The target is a bacterial acylphosphatase with this sequence: MTDVHHETIIFSGHVQGVGFRYSTLQIAKEFEVAGFVRNLPDGRVHVEVEGRADEIEAFVAMIHERMHGLVRKTERSSDRRPRQFTGFMIR

The starting binder is an antibody Fv with these heavy and light chains: VH: EVQLVESGAEVKKPGSSVKVSCKASGYTFSDYYMHWVRQAPGQGLEWMGGILVGLGRAYYAQKFQGRVTITADESTSTAYMELSSLRSEDTAVYYCARNDRNYDVGFDVWGQGTTVTVSS VL: QSALTQPASVSGSLGQSVTISCTGTSSDVGGDMLVSWYQQHPGKAPNLMIYEDKRASGVSNRFSGSKSGNTASLTISGLQAEDEADYYCSSIAGIGDFVFGGGTKLTVL

Structure prediction before any mutation:
Amino acid sequence: MTDVHHETIIFSGHVQGVGFRYSTLQIAKEFEVAGFVRNLPDGRVHVEVEGRADEIEAFVAMIHERMHGLVRKTERSSDRRPRQFTGFMIR
Amino acid sequence: EVQLVESGAEVKKPGSSVKVSCKASGYTFSDYYMHWVRQAPGQGLEWMGGILVGLGRAYYAQKFQGRVTITADESTSTAYMELSSLRSEDTAVYYCARNDRNYDVGFDVWGQGTTVTVSS
Amino acid sequence: QSALTQPASVSGSLGQSVTISCTGTSSDVGGDMLVSWYQQHPGKAPNLMIYEDKRASGVSNRFSGSKSGNTASLTISGLQAEDEADYYCSSIAGIGDFVFGGGTKLTVL
Repeated sequence: MTDVHHETIIFSGHVQGVGFRYSTLQIAKEFEVAGFVRNLPDGRVHVEVEGRADEIEAFVAMIHERMHGLVRKTERSSDRRPRQFTGFMIR
Repeated sequence: EVQLVESGAEVKKPGSSVKVSCKASGYTFSDYYMHWVRQAPGQGLEWMGGILVGLGRAYYAQKFQGRVTITADESTSTAYMELSSLRSEDTAVYYCARNDRNYDVGFDVWGQGTTVTVSS
Repeated sequence: QSALTQPASVSGSLGQSVTISCTGTSSDVGGDMLVSWYQQHPGKAPNLMIYEDKRASGVSNRFSGSKSGNTASLTISGLQAEDEADYYCSSIAGIGDFVFGGGTKLTVL
């Protein structure tokens, strides 16, 4: 049983050029999550995150809270898979 | 091709206000964060604030909170910075700068600077 | 909030290398910190040299950025006379919130 809950998350809105990746990293340090955040060429932000499902849910909720209306749309998909990340980083 | 052109130099008296404009061209104005940075004579760069143009949301450095107002007019692709209650220490060059959309810290295009002189 | 601390001045001889430091007083300069570097010649607007860990378009490969601990560094190799300028680091202080270091005057001997 080495699988963890994993999510691919895409944020749309005013999410680039404003410190969104940095803020996501700081939020990730408050939760037991691992993964990365990166900017997409089309202006969206891509997050890969793994951990307990309740930790991931709290992490996403905190992003919405601290970004104060910058996020117009959040697209999430999830699966269970072997752990691939050991920390959280900006790419 | 991408350019930021600022309004001309200003001479102001203490207690008055100044409003500097920054006309953008060569890119989609509403997609970028526009910053205002000043530099007093012989001093370093000081971030004042900026605006998410498409959202119309401005952020201000705490030092300038209450004295600075940053706005944008999408129809003319022009950002504005207004500084009120001017003092002699507000004498500086005022720059507008665009942040590269794909990077959070990368002011890739700068205006030429607007000299504001506050003297009696 | 943490300030970005730079030495007031550094110097180097033609053809040598110099390193300019940018030190934060919090985790905002650590290994995951986003830092950019600007060059400014007298009477001119600042010019972006390094954003995050990447050179800006058209910038010579003599310029490189790096990070270790709470310190970001700009290294300029093969010093040339035109490298004599003021150099500023910048970083994120929060969402929508930015900060500059105090600046470093580079003198080429």

The site centers on a target loop containing His14, Gln16, Gly17, Val18 and Gly19, which leads into a helix bearing Phe20, Arg21 and Tyr22. Target Asn39, Met67, His68, Leu70 and Ile90 lie around it. Together they offer exposed backbone for hydrogen bonds, nonpolar surface for packing and a positive charge.

Numbering runs sequentially along each chain and follows no antibody scheme. Each candidate makes one substitution in the baseline, the best design so far. All structures and outcomes here are computed from models of the interface, not measured.

## Candidate 1: heavy Y103V

Problem: What happens when heavy Y103V trades an aromatic ring in CDR-H3 for a small branched side chain?

Solution: The substitution is predicted to strengthen binding. The tyrosine only grazes target Gly17 and Arg21, and valine does the same while also brushing Asn39. Elsewhere, heavy Asp104 gains a hydrogen bond to the backbone of target Tyr22, and light Phe98 comes to rest against target Val18. The smaller residue may let its neighbors settle more closely. Heavy Val103 enters the baseline.

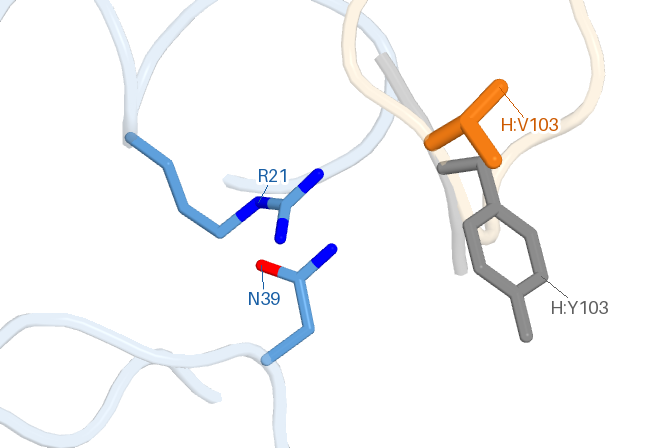
Heavy Y103V beside target Arg21 and Asn39, with the old side chain gray, the new one orange and target residues blue. Only one of the repeated predictions is pictured each time, with dashes for its possible hydrogen bonds; the text goes by what most predictions agree on, which may be fewer bonds.

## Candidate 2: heavy L55S

Problem: How does CDR-H2 respond to the small, polar serine of heavy L55S?

Solution: This candidate scores far below the baseline. Leucine lies against target His14 and hydrogen-bonds to it through its own backbone. With serine, the model cannot place the binder reliably, so there are no new contacts to read. Since serine keeps the same backbone, lost nonpolar bulk is the likelier cause.

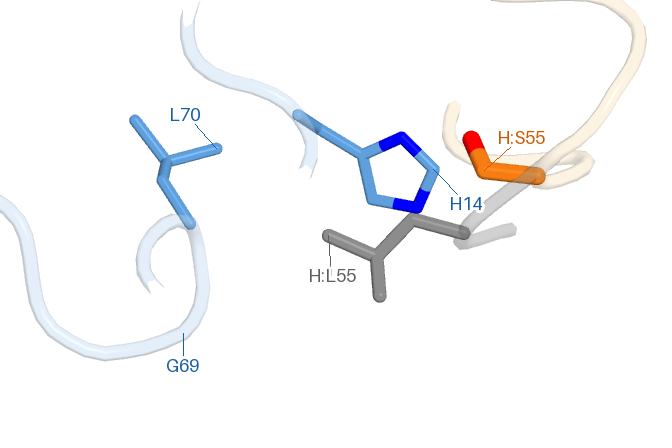
Heavy L55S with target His14, Gly69 and Leu70.

## Candidate 3: light I95F

Problem: Light I95F puts a larger hydrophobic group in CDR-L3. Does that help or hurt?

Solution: It is predicted to weaken binding greatly. Isoleucine nestles among target Val18, Gly19, Phe20, Met67 and Leu70, whereas phenylalanine yields no trustworthy arrangement of the complex. A rigid, flat ring may be the wrong shape for this patch, however well its nonpolar character matches.

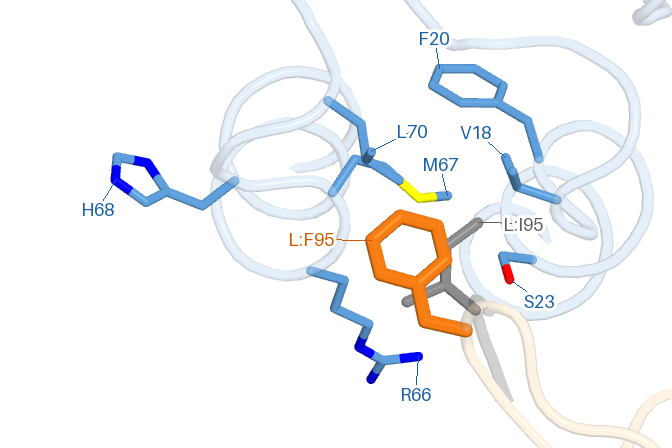
Light I95F among target Val18, Phe20, Met67, Leu70 and their neighbors.

## Candidate 4: heavy D104V

Problem: What follows when heavy D104V replaces a negative charge in CDR-H3 with a nonpolar group?

Solution: The change is computed to be highly unfavorable. Aspartate forms a salt bridge with target Arg21, hydrogen-bonds to the backbone of Arg21 and Tyr22, and sits against Gly19 and Arg21. Valine merely skims target Tyr22, and the binder docks differently. A carboxylate suits the free backbone NH groups at the start of a helix, so it probably anchors the binder there.

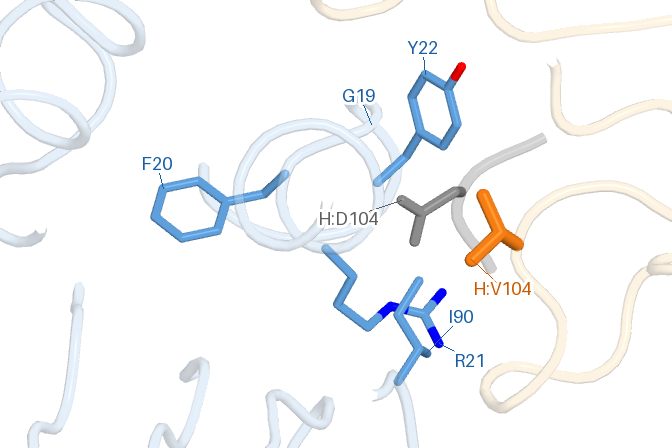
Heavy D104V with target Gly19, Phe20, Arg21, Tyr22 and Ile90.

## Candidate 5: heavy L52I

Problem: Heavy L52I moves a branch point in CDR-H2 without changing side-chain size. Does it matter?

Solution: Yes, it is predicted to be advantageous. Leucine packs against target Val18 alone, while isoleucine reaches His14 and Leu70 as well. Branching nearer the backbone appears to spread the same atoms over more of the target's surface. Heavy Ile52 is carried forward alongside heavy Val103.

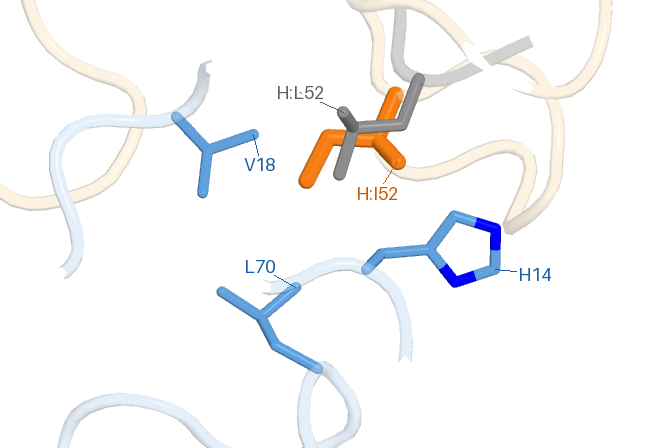
Heavy L52I beside target His14, Val18 and Leu70.

## Candidate 6: light I95Y

Problem: How does light I95Y, which brings a hydroxyl-bearing ring to CDR-L3, fare in this baseline?

Solution: By the model, the candidate is much less likely to bind. Here isoleucine contacts target Val18, Gly19, Phe20, Ser23, Met67 and Leu70, and its backbone hydrogen-bonds to Ser23. Tyrosine, like phenylalanine, leaves the binder's placement uncertain, which suggests that the ring is the shared difficulty.

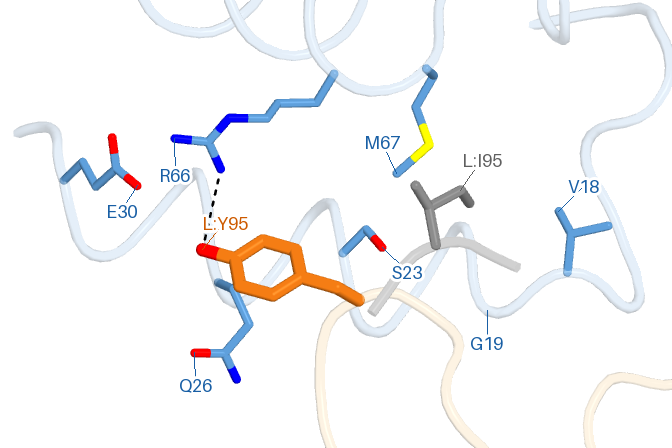
Light I95Y with target residues including Val18, Gly19, Ser23 and Met67.

## Candidate 7: heavy G54A

Problem: What does one added methyl group do to CDR-H2 in heavy G54A?

Solution: It is predicted to be very damaging. Glycine and alanine both make only glancing contact with target His14, although light Ile95 loses its packing against target Gly19. These contacts hardly explain so large an effect. The loop may need a backbone conformation that glycine adopts more easily.

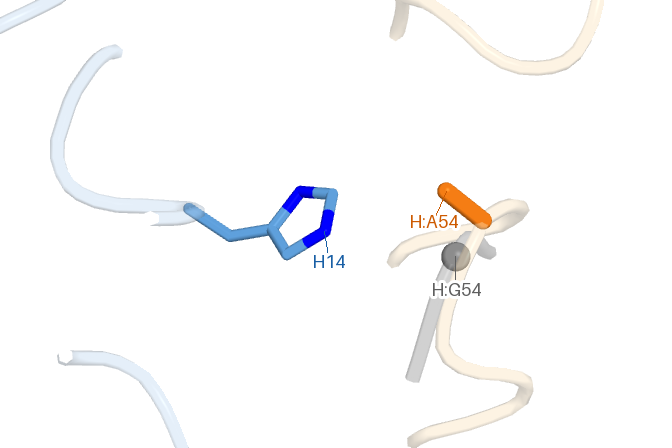
Heavy G54A next to target His14.

## Candidate 8: heavy D100N

Problem: Heavy D100N turns a CDR-H3 carboxylate into a neutral amide. Which way does the prediction move?

Solution: The candidate scores above the baseline. Both residues scarcely reach target Gly17, so direct contacts do not account for the gain. Removing a charge that has no partner on the target might ease burial or alter the loop's preferred shape. Heavy Asn100 joins heavy Ile52 and Val103 in the baseline.

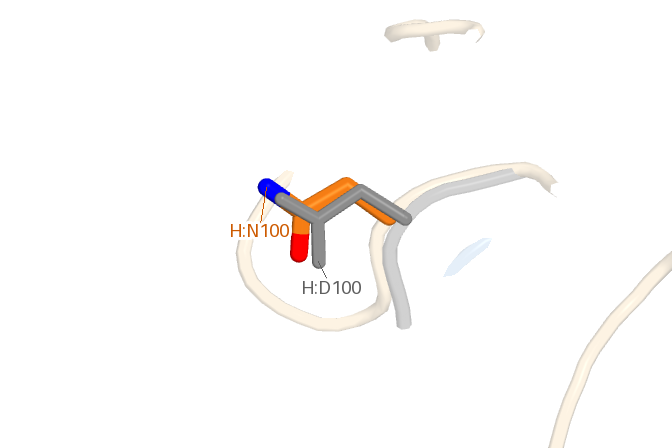
Heavy D100N, with no target residue near enough to be drawn.

## Candidate 9: light I92Y

Problem: What comes of enlarging another CDR-L3 side chain with light I92Y?

Solution: Predicted binding weakens sharply. Isoleucine covers target Gly19 and Tyr22, and tyrosine adds Gly17 and Val18, while light Leu34 picks up target Arg21. However, heavy Ile52 and Leu55 both lose target Leu70, and the backbone of heavy Asn102 loses its hydrogen bond to target Asn39. The ring seems to win local contact at the heavy chain's expense.

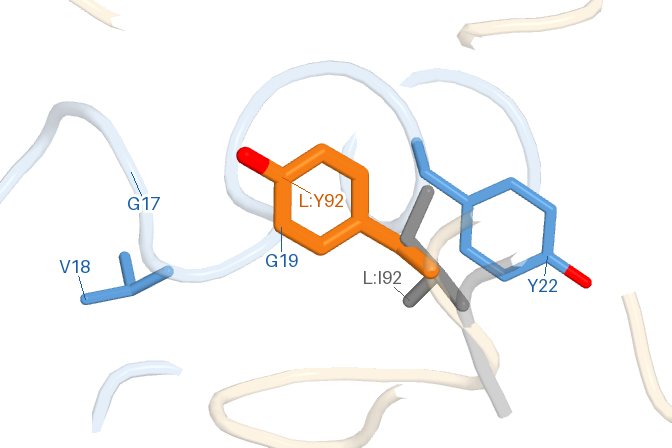
Light I92Y with target Gly17, Val18, Gly19 and Tyr22.

## Candidate 10: heavy V103P

Problem: Is a stiffer CDR-H3 backbone, from heavy V103P, an asset or a liability?

Solution: Proline is computed to be strongly unfavorable. In the current baseline, valine shares a backbone-to-backbone hydrogen bond with target Gly17. Proline, which has no amide hydrogen, lacks that bond and only brushes target Arg21. Heavy Asn99 and Asn102 gain some packing, but heavy Asp104 loses its bond to target Tyr22 and heavy Ile52 leaves target Leu70. A free backbone NH probably matters here.

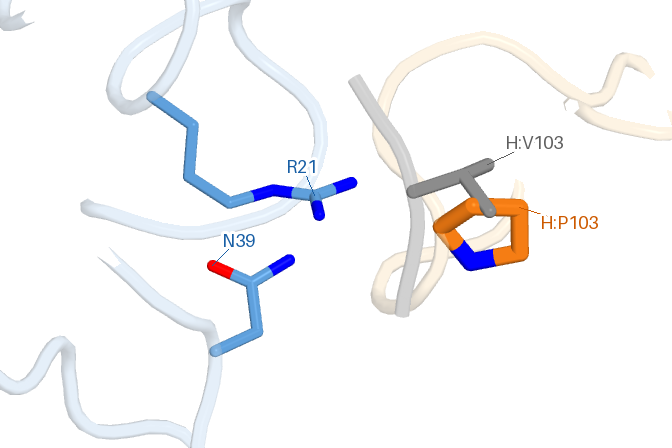
Heavy V103P near target Arg21 and Asn39.

## Candidate 11: light L34W

Problem: How does CDR-L1 take to the broad indole ring of light L34W?

Solution: The result scores well below the baseline. Leucine rests on target Ile90, but tryptophan finds no lasting contact with the target. Light Met33 gains packing against target Tyr22, while heavy Asp104 loses its hydrogen bond to the backbone of target Arg21. The indole may be too large to occupy leucine's place.

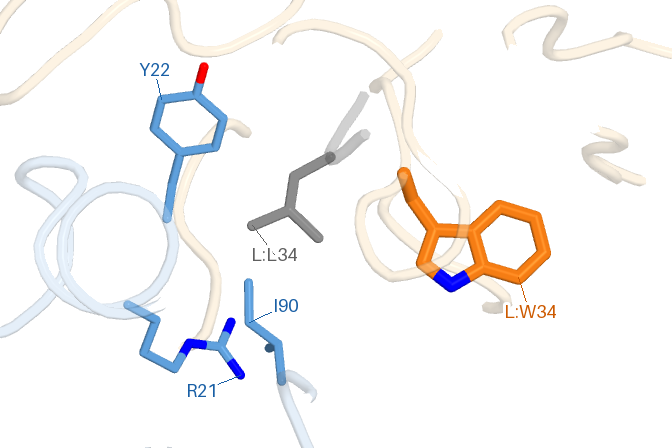
Light L34W with target Arg21, Tyr22 and Ile90.

## Candidate 12: heavy N99P

Problem: What if proline goes near the start of CDR-H3, as heavy N99P?

Solution: This is predicted to weaken binding, though less severely than heavy V103P. Asparagine hydrogen-bonds to the backbone of target Gly17, and proline holds no consistent contact. Heavy Asn102 finds new bonds to target Gln16 and Leu40, and heavy Asp104 finds one to target Gly17. Yet heavy Asp104 gives up its packing and backbone bond at target Arg21, and heavy Ile52 loses target Leu70, so the rearrangement seems to compensate only partly.

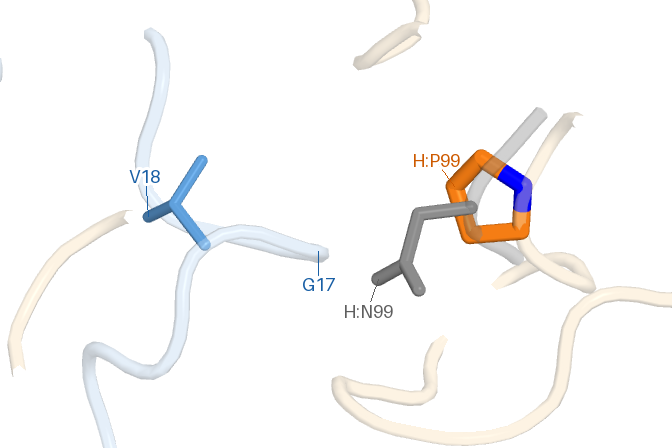
Heavy N99P beside target Gly17 and Val18.

## Candidate 13: light F98M

Problem: Light F98M swaps a CDR-L3 ring for a flexible nonpolar chain. What is the effect?

Solution: The model finds binding far less likely. Phenylalanine presses on target Val18, whereas methionine has no stable partner on the target. Heavy Tyr33 and Asp104 gain contacts around target Gln16 and Gly17, but heavy Ile52 and Leu55 release target Leu70, and heavy Asp104 loses its bond to the backbone of target Arg21. The ring may help hold the target loop in position for both chains.

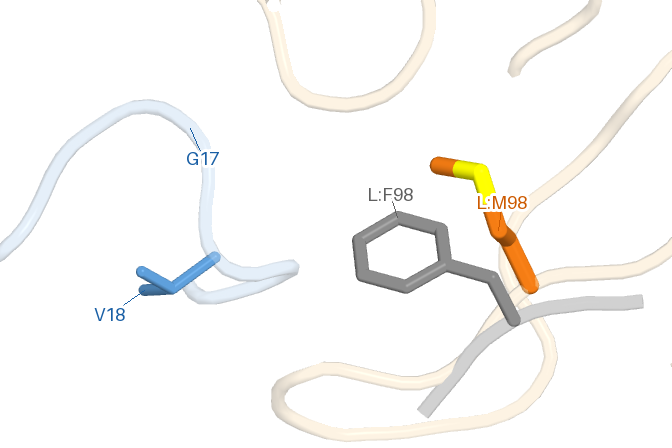
Light F98M with target Gly17 and Val18.

## Candidate 14: light E52W

Problem: In CDR-L2, how does exchanging charge for aromatic surface through light E52W turn out?

Solution: The exchange is predicted to be severely damaging. Glutamate forms a salt bridge with target Arg21, and tryptophan leans on target Ile90 instead. Heavy Arg57 gains contact with target Gly69, but heavy Val103, Asp104 and Ile52 lose contacts with target Gly17, Gly19 and Leu70, respectively. The new packing apparently cannot replace the charge pair.

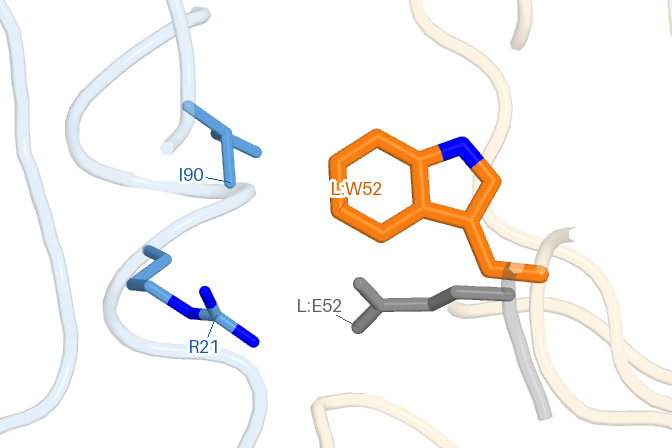
Light E52W near target Arg21 and Ile90.

## Candidate 15: light E52Y

Problem: Light E52Y offers a smaller ring with a hydroxyl at the same position. How does it compare with the baseline?

Solution: It scores far lower. The salt bridge gives way to a faint contact with target Arg21. New contacts form elsewhere around target Arg21 and Tyr22, but heavy Ile52, light Ile95 and light Phe98 lose target Leu70, Phe20 and Val18, respectively. Both aromatic results point to a need for the negative charge.

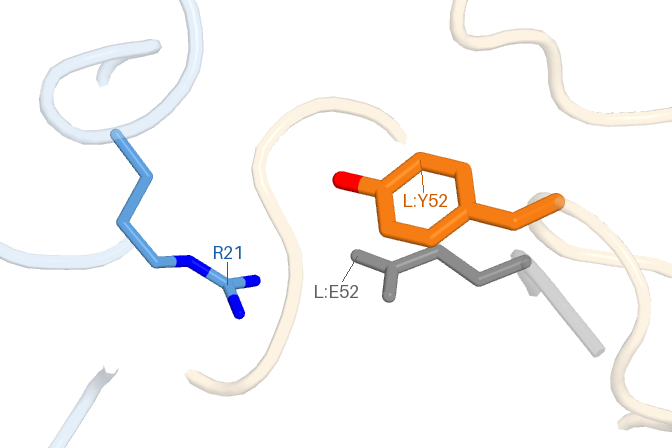
Light E52Y beside target Arg21.

## Candidate 16: light I95L

Problem: What does the isomer swap light I95L do in CDR-L3?

Solution: It is computed to be markedly unfavorable. Leucine keeps isoleucine's contacts with target Val18, Met67 and Leu70 but misses Gly19 and Phe20, and heavy Ile52 slips off target Leu70. Because size and hydrophobicity are nearly unchanged, shape is the likely explanation.

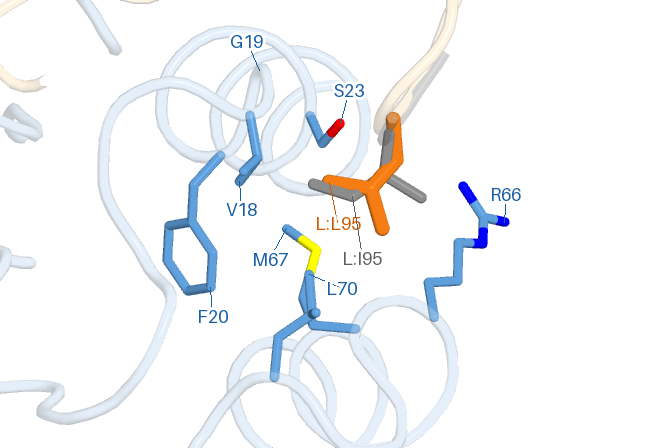
Light I95L among target residues including Val18, Gly19, Phe20, Met67 and Leu70.

## Candidate 17: heavy V103L

Problem: Heavy V103L lengthens a CDR-H3 side chain by one carbon. What changes?

Solution: Binding is predicted to become much weaker. Leucine retains valine's backbone hydrogen bond with target Gly17, and the one evident loss is between heavy Ile52 and target Leu70. That leaves the size of the drop largely unexplained. Taken with the tyrosine result, it suggests that this position prefers a compact side chain.

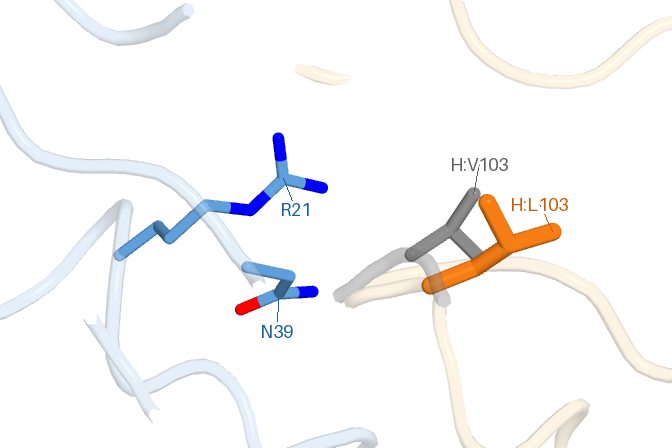
Heavy V103L with target Arg21 and Asn39.

## Candidate 18: light I95T

Problem: Light I95T keeps the branch close to the CDR-L3 backbone in a smaller, polar residue. How does it fare?

Solution: This candidate is far less likely to bind, by the model. Threonine sustains none of isoleucine's contacts with the nonpolar patch, and the binder shifts. Light Gly96 and heavy Asp104 lose their hydrogen bonds to target Val18 and Tyr22, respectively, and heavy Leu55 leaves target Leu70. Branching alone appears insufficient without nonpolar bulk.

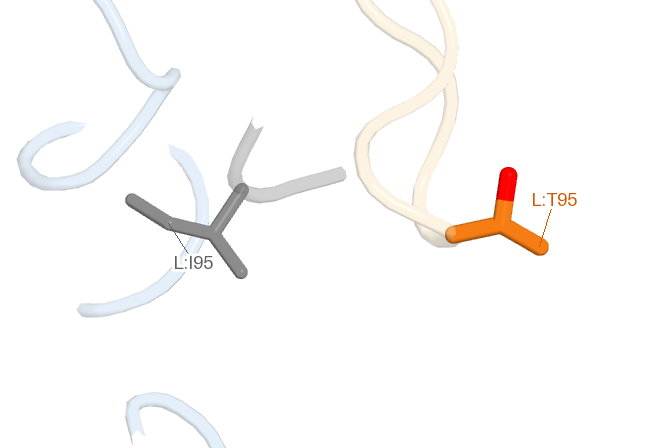
Light I95T, with the old binder superimposed on the new pose and no target residue close enough to draw.

## What the target wants

The best design combines heavy L52I + D100N + Y103V and scores far above the starting binder, with a confidently predicted interface.

Its sequence is: VH: EVQLVESGAEVKKPGSSVKVSCKASGYTFSDYYMHWVRQAPGQGLEWMGGIIVGLGRAYYAQKFQGRVTITADESTSTAYMELSSLRSEDTAVYYCARNNRNVDVGFDVWGQGTTVTVSS VL: QSALTQPASVSGSLGQSVTISCTGTSSDVGGDMLVSWYQQHPGKAPNLMIYEDKRASGVSNRFSGSKSGNTASLTISGLQAEDEADYYCSSIAGIGDFVFGGGTKLTVL

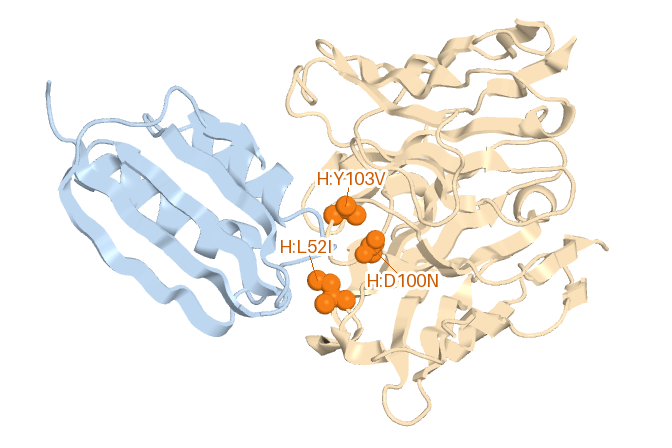
The whole final complex, with the target pale blue, the binder pale orange and side chains that differ from the start as orange spheres.

The predictions favor closely fitted nonpolar side chains around target Val18 and Leu70. Isoleucine is preferred to leucine at both heavy 52 and light 95, with support from heavy Leu55 and light Phe98. Light Ile92 covers target Gly19 and Tyr22, and light Leu34 covers target Ile90.

They also favor two carboxylates at target Arg21, from light Glu52 and heavy Asp104, the latter bonding to the helix backbone too. The target loop's backbone takes hydrogen bonds at Gly17 from heavy Asn99, Arg101 and Val103, and at Val18 from light Gly96. Where side chains make little contact, the preferred residues are glycine at heavy 54, neutral asparagine at heavy 100 and compact valine at heavy 103.

The models argue against aromatic rings at light 34, 52, 92 and 95, proline at heavy 99 and 103, small polar residues at heavy 55 and light 95, and removal of either acidic partner of target Arg21. A new local contact often comes with losses elsewhere, so the predictions favor substitutions that leave both chains seated on the target.